The target was Mos transposase, represented by a sequence that may cover only part of the protein. Its site was a largely helical surface on which nonpolar and aromatic side chains lay among charged ones, beside a short loop with exposed backbone. The binder was an antibody Fv.

Target sequence: MRYTEQFKKGMARAIVAKGMDYKELSEKVGIHADTLRRWTKQYRDEVAEDQSKRKNYSDDYKKSVVKEMLLEGVTYKEMARRTGVSAPTLSYWDDRYRYEVMDDLTKESRRKKKQRYIKEMRWHRYGSSAGRYE

Starting Fv: VH: QVQLVQSGAELKKPGASVKLSCKASGYNFLLFQLSWVKQATGQGLEWIGEINPLSGITYYNEKFKGRATLTADKSTSTAYMELRSLRSEDSAVYFCARLRGGQSGYIWGTGTTVTVSS VL: DIQMTQSPSSLSASVGDRVTITCKASDHIDGFLAWYQQKPGQAPRLLISGASSLATGVPSRFSGSGTGKDYTLTISSLQPEDFATYYCQQYLDLPLTFGGGTKVEIK

This is the structural model for those sequences.
Amino acid sequence: MRYTEQFKKGMARAIVAKGMDYKELSEKVGIHADTLRRWTKQYRDEVAEDQSKRKNYSDDYKKSVVKEMLLEGVTYKEMARRTGVSAPTLSYWDDRYRYEVMDDLTKESRRKKKQRYIKEMRWHRYGSSAGRYE
Amino acid sequence: QVQLVQSGAELKKPGASVKLSCKASGYNFLLFQLSWVKQATGQGLEWIGEINPLSGITYYNEKFKGRATLTADKSTSTAYMELRSLRSEDSAVYFCARLRGGQSGYIWGTGTTVTVSS
Amino acid sequence: DIQMTQSPSSLSASVGDRVTITCKASDHIDGFLAWYQQKPGQAPRLLISGASSLATGVPSRFSGSGTGKDYTLTISSLQPEDFATYYCQQYLDLPLTFGGGTKVEIK
Repeated sequence: MRYTEQFKKGMARAIVAKGMDYKELSEKVGIHADTLRRWTKQYRDEVAEDQSKRKNYSDDYKKSVVKEMLLEGVTYKEMARRTGVSAPTLSYWDDRYRYEVMDDLTKESRRKKKQRYIKEMRWHRYGSSAGRYE
Repeated sequence: QVQLVQSGAELKKPGASVKLSCKASGYNFLLFQLSWVKQATGQGLEWIGEINPLSGITYYNEKFKGRATLTADKSTSTAYMELRSLRSEDSAVYFCARLRGGQSGYIWGTGTTVTVSS
Repeated sequence: DIQMTQSPSSLSASVGDRVTITCKASDHIDGFLAWYQQKPGQAPRLLISGASSLATGVPSRFSGSGTGKDYTLTISSLQPEDFATYYCQQYLDLPLTFGGGTKVEIK
């Protein structure tokens, strides 16, 4: 049976990155363990490098990216260029976080309006104290 | 239920301007960009531009840049498109349309027919 | 700009026929493709988004497939209410662009 290089790399990843046993993988996929060992040797260094570069994005980072897309209205293609995150992944983050990000922005806007009002009231009280009359 | 209700038909002379409205209801108007799309009689669909109602940022198709102006009124949840220096080839139905989010196509407005004739 | 080439421009079919419409993008659009149905005097109606995700209330006889640049809308068994014009649209990048349309007519 012919196997794509992508499939062989996926089998190597199961061994190298996920720590599966050759016998276990062989029984699961129906491919002889010697073949799996050969593919793993072929792809071991590439898979290890990919694993060390694997990105683990925090929720705060995902929300910051969605906030930027929401405020600037940029396309997923442009945001993918800026961040290195794939457009499909960005669309998934957008669907998951957009409402939460909007709620956070609304709360932030109300807090800023309140703080400006407090500063204006302090300025009115202190900045015009020489002119304040009964 | 999401609705985009558009203003009524317009009859205009060449050289005039028209301002079309699109009233949104059933969702938070500020969450999603709103696009405008032209469909001339017997023709396909052509994207005019979009507005982000939250920020006011706009993007235009180069074919309409300089003649189209997109605005949004947050307080009434209404988007507007003004098209200036009208020509006979501007006779079309104009739709507003909203993206549903990251994996969405458009939700379409009711459409407004604009007829430009001398 | 990403151009969308839709084919055929028109077709004639009978009730019960399997109908296939194709859409080719000039650049990879990564599944950011929608299909719309439009009847005369009406706004377009969303059928499919994300190349293959059926919109709410759309009958299961509609399906979409494709990756990269090449996308297909299939109607498994054409019904009388399916005679309409169909459009594809990419929404990966601006300007957003539509296919030229496919008019499905009764034979």

Every complex described here was modeled, and every binding outcome was predicted from those models rather than measured. Binder residues carry H: or L: for the heavy or light chain, and target residues have no prefix. Numbering runs sequentially along each chain instead of following an antibody scheme. Each candidate was made from, and compared with, the best design up to that point, called the working design.

The first candidate carried H:Ile57Thr in CDR-H2, where isoleucine rested against Glu72. The change was predicted to hurt binding severely, and no reliable bound arrangement emerged. Threonine is branched like isoleucine but smaller and more polar, so the loss of nonpolar surface may have been responsible.

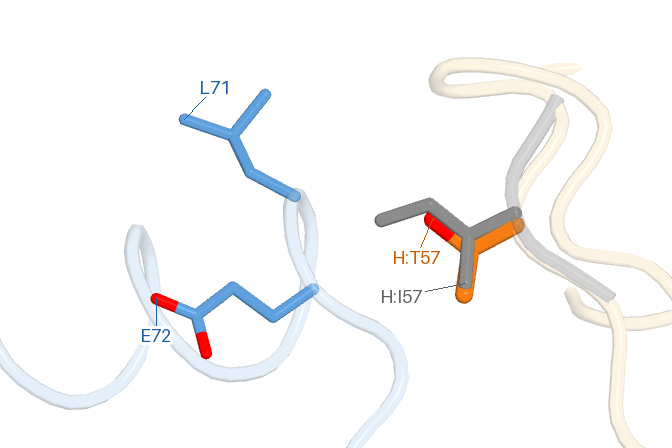
H:Ile57Thr on the earlier pose near Leu71 and Glu72, with the old side chain gray, the new one orange and target residues blue. Throughout, dashed lines are the polar contacts of just the one model drawn; the discussion ignores those that don't recur across predictions.

H:Leu31His altered a CDR-H1 leucine that lay against Arg98, Tyr99 and Met102 and hydrogen-bonded to Arg98 through its backbone. This form was modeled to grip the target far less tightly and could not be placed with confidence. A flat, polar imidazole probably fitted poorly where the aliphatic leucine had nestled.

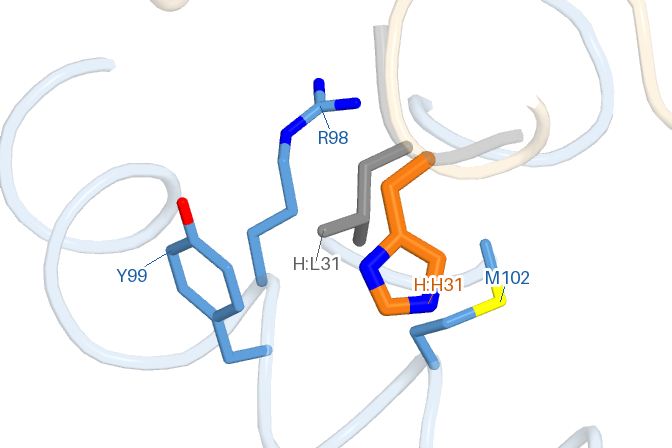
H:Leu31His on the earlier pose, with Arg98, Tyr99 and Met102.

H:Ile57Asp returned to the isoleucine beside Glu72. Prediction classed it as strongly affinity-reducing, and the model gave no dependable complex. Repulsion between carboxylates may have contributed, but neutral threonine had also fared badly, making lost hydrophobic bulk the likelier common cause.

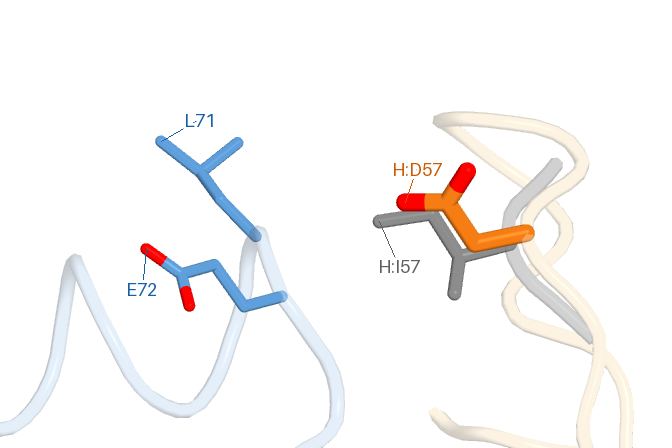
H:Ile57Asp on the earlier pose, beside Leu71 and Glu72.

H:Ser55Thr changed a CDR-H2 serine that hydrogen-bonded to the backbone of Leu71. With threonine present, the binder's hold was expected to tighten, and this candidate became the working design. Threonine kept the bond and also packed against Leu71. Its extra methyl group apparently added nonpolar contact at no cost to the hydroxyl's role.

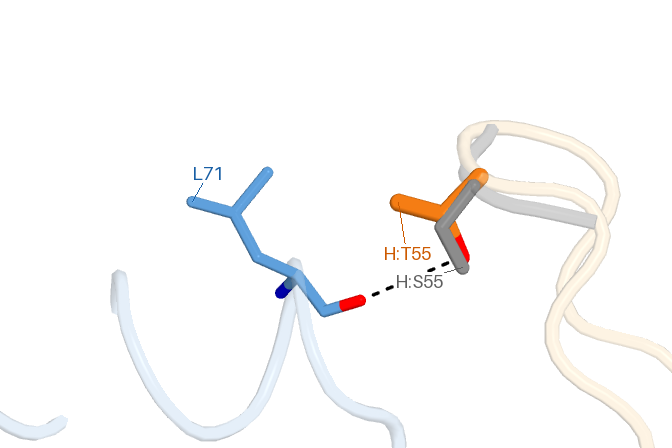
H:Ser55Thr beside Leu71, with the old binder laid onto the new pose.

H:Leu31Val shortened the leucine that met Arg98, Tyr99 and Met102. Computed engagement of the target waned. Valine retained those partners and the backbone hydrogen bond, and H:Leu30 even gained contact with Met102, so the contacts alone did not explain the decline. Valine may simply have filled the space less snugly.

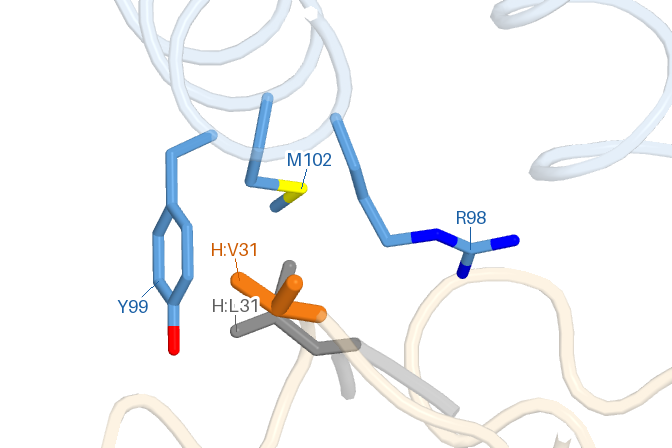
H:Leu31Val with Arg98, Tyr99 and Met102.

In CDR-H3, H:Gln103Arg replaced a glutamine whose backbone hydrogen-bonded to Asp95. The change was predicted to help binding and joined H:Ser55Thr in the working design. Arginine preserved the backbone bond, lay against Asp95 and formed salt bridges with Asp45 and Asp95. A long, positive side chain seemed well matched to this acidic patch.

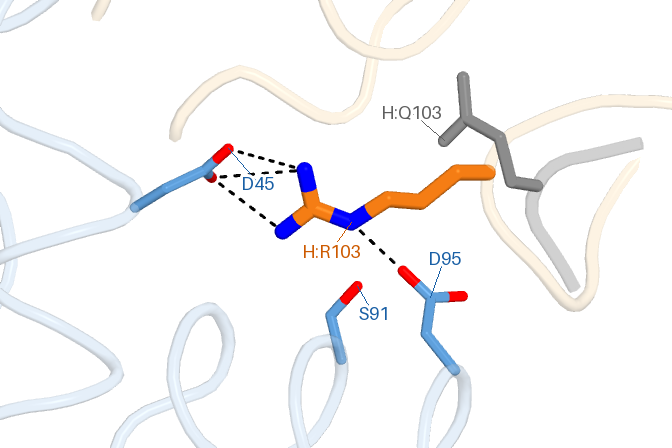
H:Gln103Arg with Asp45, Ser91 and Asp95.

H:Arg100Leu/L:Gly31Phe altered a CDR-H3 arginine hydrogen-bonded to the backbone of Gly73 and Val74, together with a CDR-L1 glycine that grazed Arg44. This form was predicted to grip much less tightly. The leucine made no persistent contact, H:Asn52 lost its bond to Leu71, and H:Leu54 left Met102. Meanwhile, the phenylalanine met Val16 and Arg44, L:Asp30 met Pro88, and L:Thr67 met Ile15. Peripheral packing plausibly failed to repay the lost hydrogen bonds, although neither mutation was tested alone.

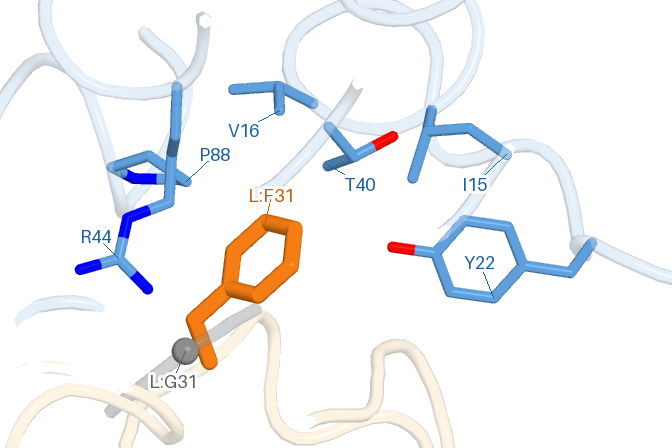
L:Gly31Phe with Ile15, Val16, Tyr22, Thr40, Arg44 and Pro88.

H:Asn52Gln/L:Phe32Gln changed a CDR-H2 asparagine hydrogen-bonded to the backbone of Leu70 and Leu71, and a CDR-L1 ring covering Tyr76, Ala87, Pro88 and Ser91. The pair was computed to be roughly affinity-neutral and was not retained. In a shifted pose, H:Gln52 bonded only to Leu70, L:Gln32 packed only against Ala87, and H:Leu54 left Leu70 and Met102. New hydrogen bonds from H:Gln33 to Arg98 and to the backbone of Met69 and Leu70 may have offset these losses.

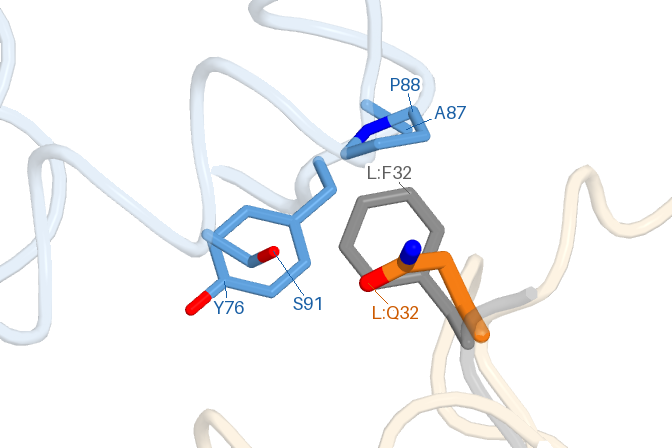
L:Phe32Gln with Tyr76, Ala87, Pro88 and Ser91, the old binder laid onto the new pose.

L:Asp30Glu lengthened a CDR-L1 aspartate whose backbone hydrogen-bonded to Arg44. With glutamate present, the predicted hold stayed about the same, and aspartate was kept. Glutamate only brushed Arg44, Ala87 and Pro88, suggesting that the original bond contributed little.

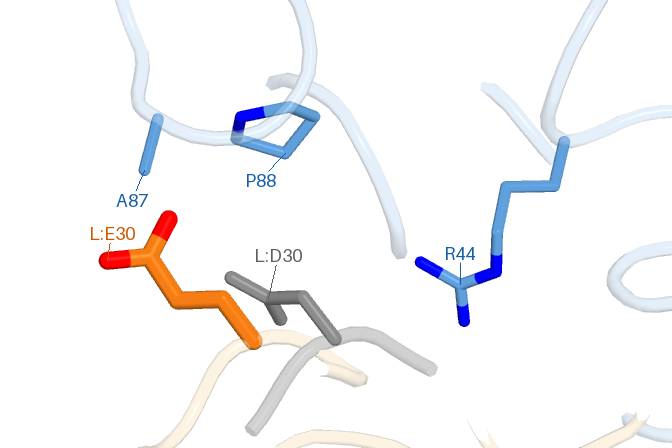
L:Asp30Glu with Arg44, Ala87 and Pro88.

H:Arg103His/L:Asp30Leu replaced both the arginine bridging Asp45 and Asp95 and the aspartate bonded to Arg44. Modeled engagement fell sharply, leaving no trustworthy pose. Histidine, shorter and mostly uncharged, was unlikely to sustain the salt bridges, but its effect could not be separated from the leucine's.

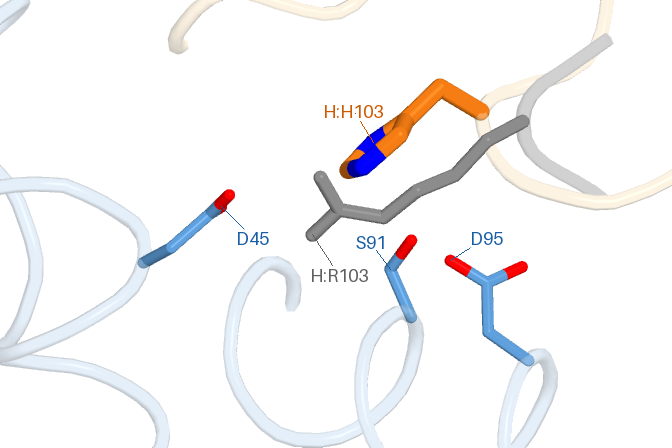
H:Arg103His on the earlier pose, with Asp45, Ser91 and Asp95.

H:Leu31Pro/H:Leu54Gly changed the leucine against Arg98, Tyr99 and Met102, and a CDR-H2 leucine against Leu70, Leu71 and Met102. The combination was predicted to hurt binding greatly, and its placement was uncertain. Proline restricts the backbone and glycine has no side chain to bury, so either could have undermined this hydrophobic patch.

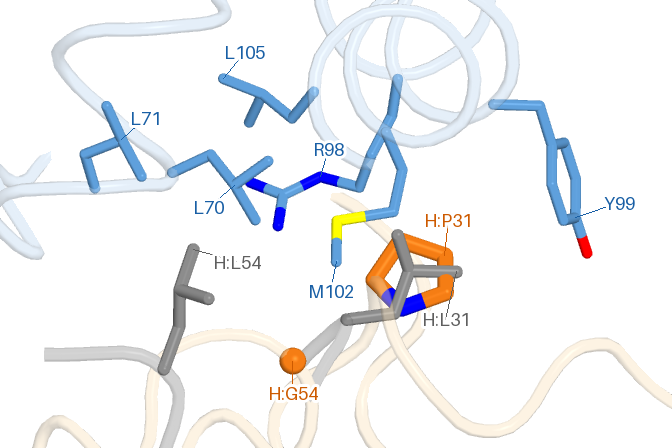
H:Leu31Pro/H:Leu54Gly with Leu70, Leu71, Arg98, Tyr99, Met102 and Leu105.

L:Leu94Phe enlarged a CDR-L3 residue resting on Thr75. This form was expected to grip about as tightly and was not carried forward. Phenylalanine still met Thr75, while H:Tyr59 gained contact with Gly73. The position apparently had room for a ring but little more to offer it.

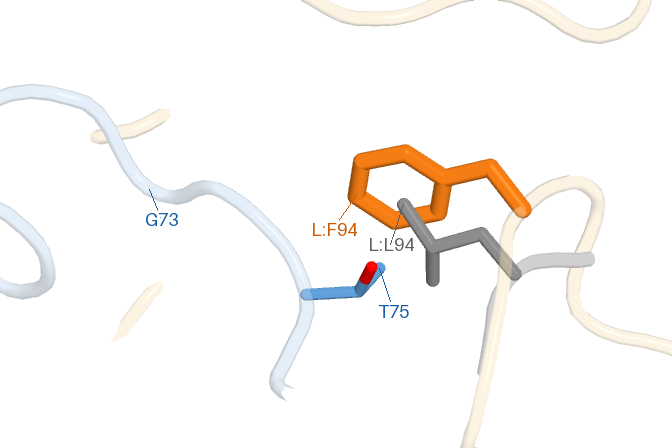
L:Leu94Phe with Gly73 and Thr75.

L:Phe32Ile/L:Leu92Tyr altered the ring covering Tyr76, Ala87, Pro88 and Ser91, and a CDR-L3 leucine against Tyr76 and Lys77. Prediction classed the pair as affinity-enhancing, and both entered the working design. Isoleucine kept all the ring's partners except Ser91. Tyrosine met Tyr76, Lys77 and Ala87, and its backbone hydrogen-bonded to that of Lys77. Elsewhere, H:Gly102 gained a backbone bond to Asp94, H:Arg103 reached Ser91 and L:Asp30 met Ala87, whereas H:Asn52 lost its Leu71 bond and H:Leu54 left Leu70 and Met102. Redistributing bulk between the light-chain loops may have improved the fit, but neither mutation could be credited alone.

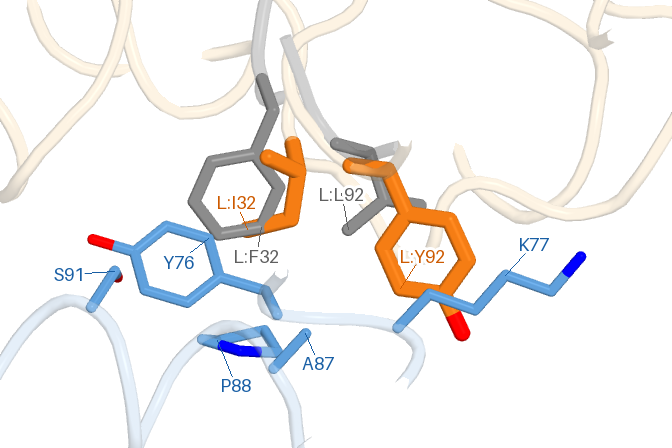
L:Phe32Ile/L:Leu92Tyr with Tyr76, Lys77, Ala87, Pro88 and Ser91.

L:Tyr91Phe removed the hydroxyl from a CDR-L3 ring lying against Tyr76. With phenylalanine present, the computed hold was essentially unchanged, so tyrosine stayed. The new ring only skimmed Tyr76, and H:Arg100 lost its bond to Gly73. H:Gly102 switched from Asp94 to Ser91, H:Arg103 switched from Ser91 to Tyr76, and H:Leu54 regained Leu70. These exchanges presumably balanced out.

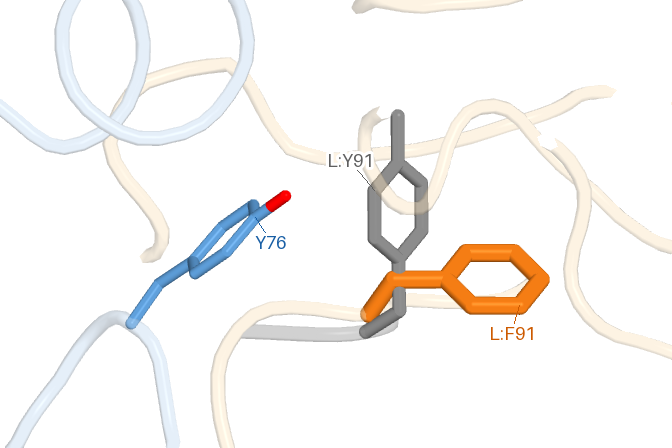
L:Tyr91Phe beside Tyr76.

H:Gln33Ser shortened a CDR-H1 glutamine in glancing contact with Met69, Leu70, Gly73 and Arg98. Predicted engagement persisted at about the same level, and the mutation was not adopted. Serine found no lasting partner, while H:Asn52 recovered its Leu71 bond and H:Leu54 returned to Met102. The glutamine seemed dispensable in this pose.

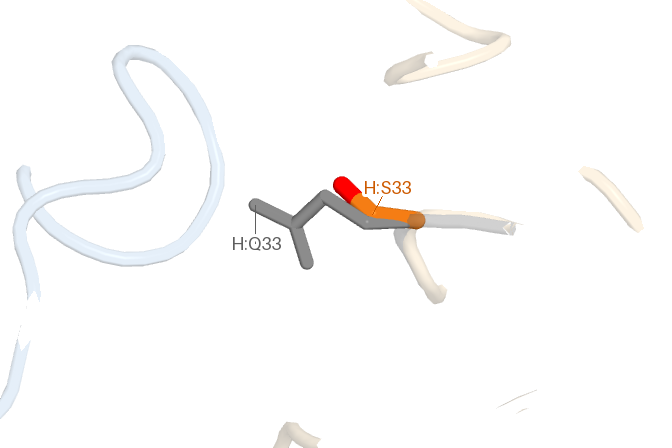
H:Gln33Ser, with the old binder laid onto the new pose.

H:Gly101Arg/L:Asp30Arg replaced a CDR-H3 glycine that lightly touched Tyr76, Asp94 and Arg98, and the aspartate that now lay against Ala87 and Pro88 and hydrogen-bonded to the Ala87 backbone. The change was predicted to hurt binding severely, and no convincing complex resulted. Crowding at the glycine position, repulsion from Arg98 or loss of the aspartate's bond could each have contributed.

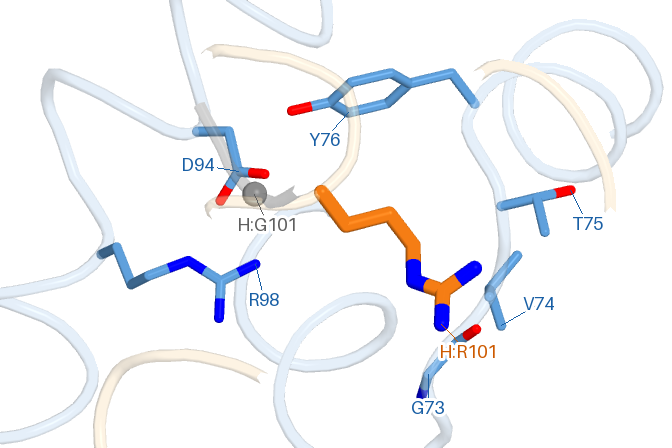
H:Gly101Arg on the earlier pose, with Gly73, Val74, Thr75, Tyr76, Asp94 and Arg98.

The best design overall carried H:Ser55Thr/H:Gln103Arg/L:Phe32Ile/L:Leu92Tyr. It was predicted to bind far better than the starting Fv, with a confidently modeled interface.

Final Fv: VH: QVQLVQSGAELKKPGASVKLSCKASGYNFLLFQLSWVKQATGQGLEWIGEINPLTGITYYNEKFKGRATLTADKSTSTAYMELRSLRSEDSAVYFCARLRGGRSGYIWGTGTTVTVSS VL: DIQMTQSPSSLSASVGDRVTITCKASDHIDGILAWYQQKPGQAPRLLISGASSLATGVPSRFSGSGTGKDYTLTISSLQPEDFATYYCQQYYDLPLTFGGGTKVEIK

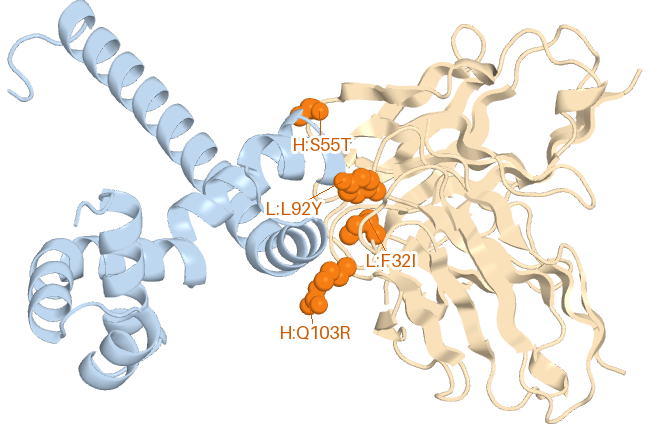
The final complex, with the target pale blue, the binder pale orange and side chains that differ from the start as orange spheres.

Taken together, the predictions favored a binder that matched each part of the site with its own chemistry. The Arg98, Tyr99 and Met102 patch preferred leucine at H:31, supported by the ring of H:Phe32. The acidic surface at Asp95 preferred a long cation, H:Arg103. Along Leu70 to Gly73, H:Asn52 and H:Arg100 supplied hydrogen bonds to the target's backbone, while H:Thr55 added compact packing on Leu71. Around Tyr76, Lys77, Ala87 and Pro88, the favored pairing was aliphatic L:Ile32 with aromatic L:Tyr92, accompanied by backbone bonds from H:Gly102, contacts from L:Asp30 and a salt bridge from L:Asp93 to Lys77. Serine at H:33 and phenylalanine at L:91 or L:94 were tolerated without predicted gain.

The predictions argued against histidine or valine at H:31, and against small polar or acidic residues at H:57, even though its isoleucine was not among the final design's main contacts. On the less certain evidence of paired mutations, they also discouraged giving up the arginine at H:100 or H:103, removing the leucines at H:31 and H:54 together, and placing arginines at both H:101 and L:30.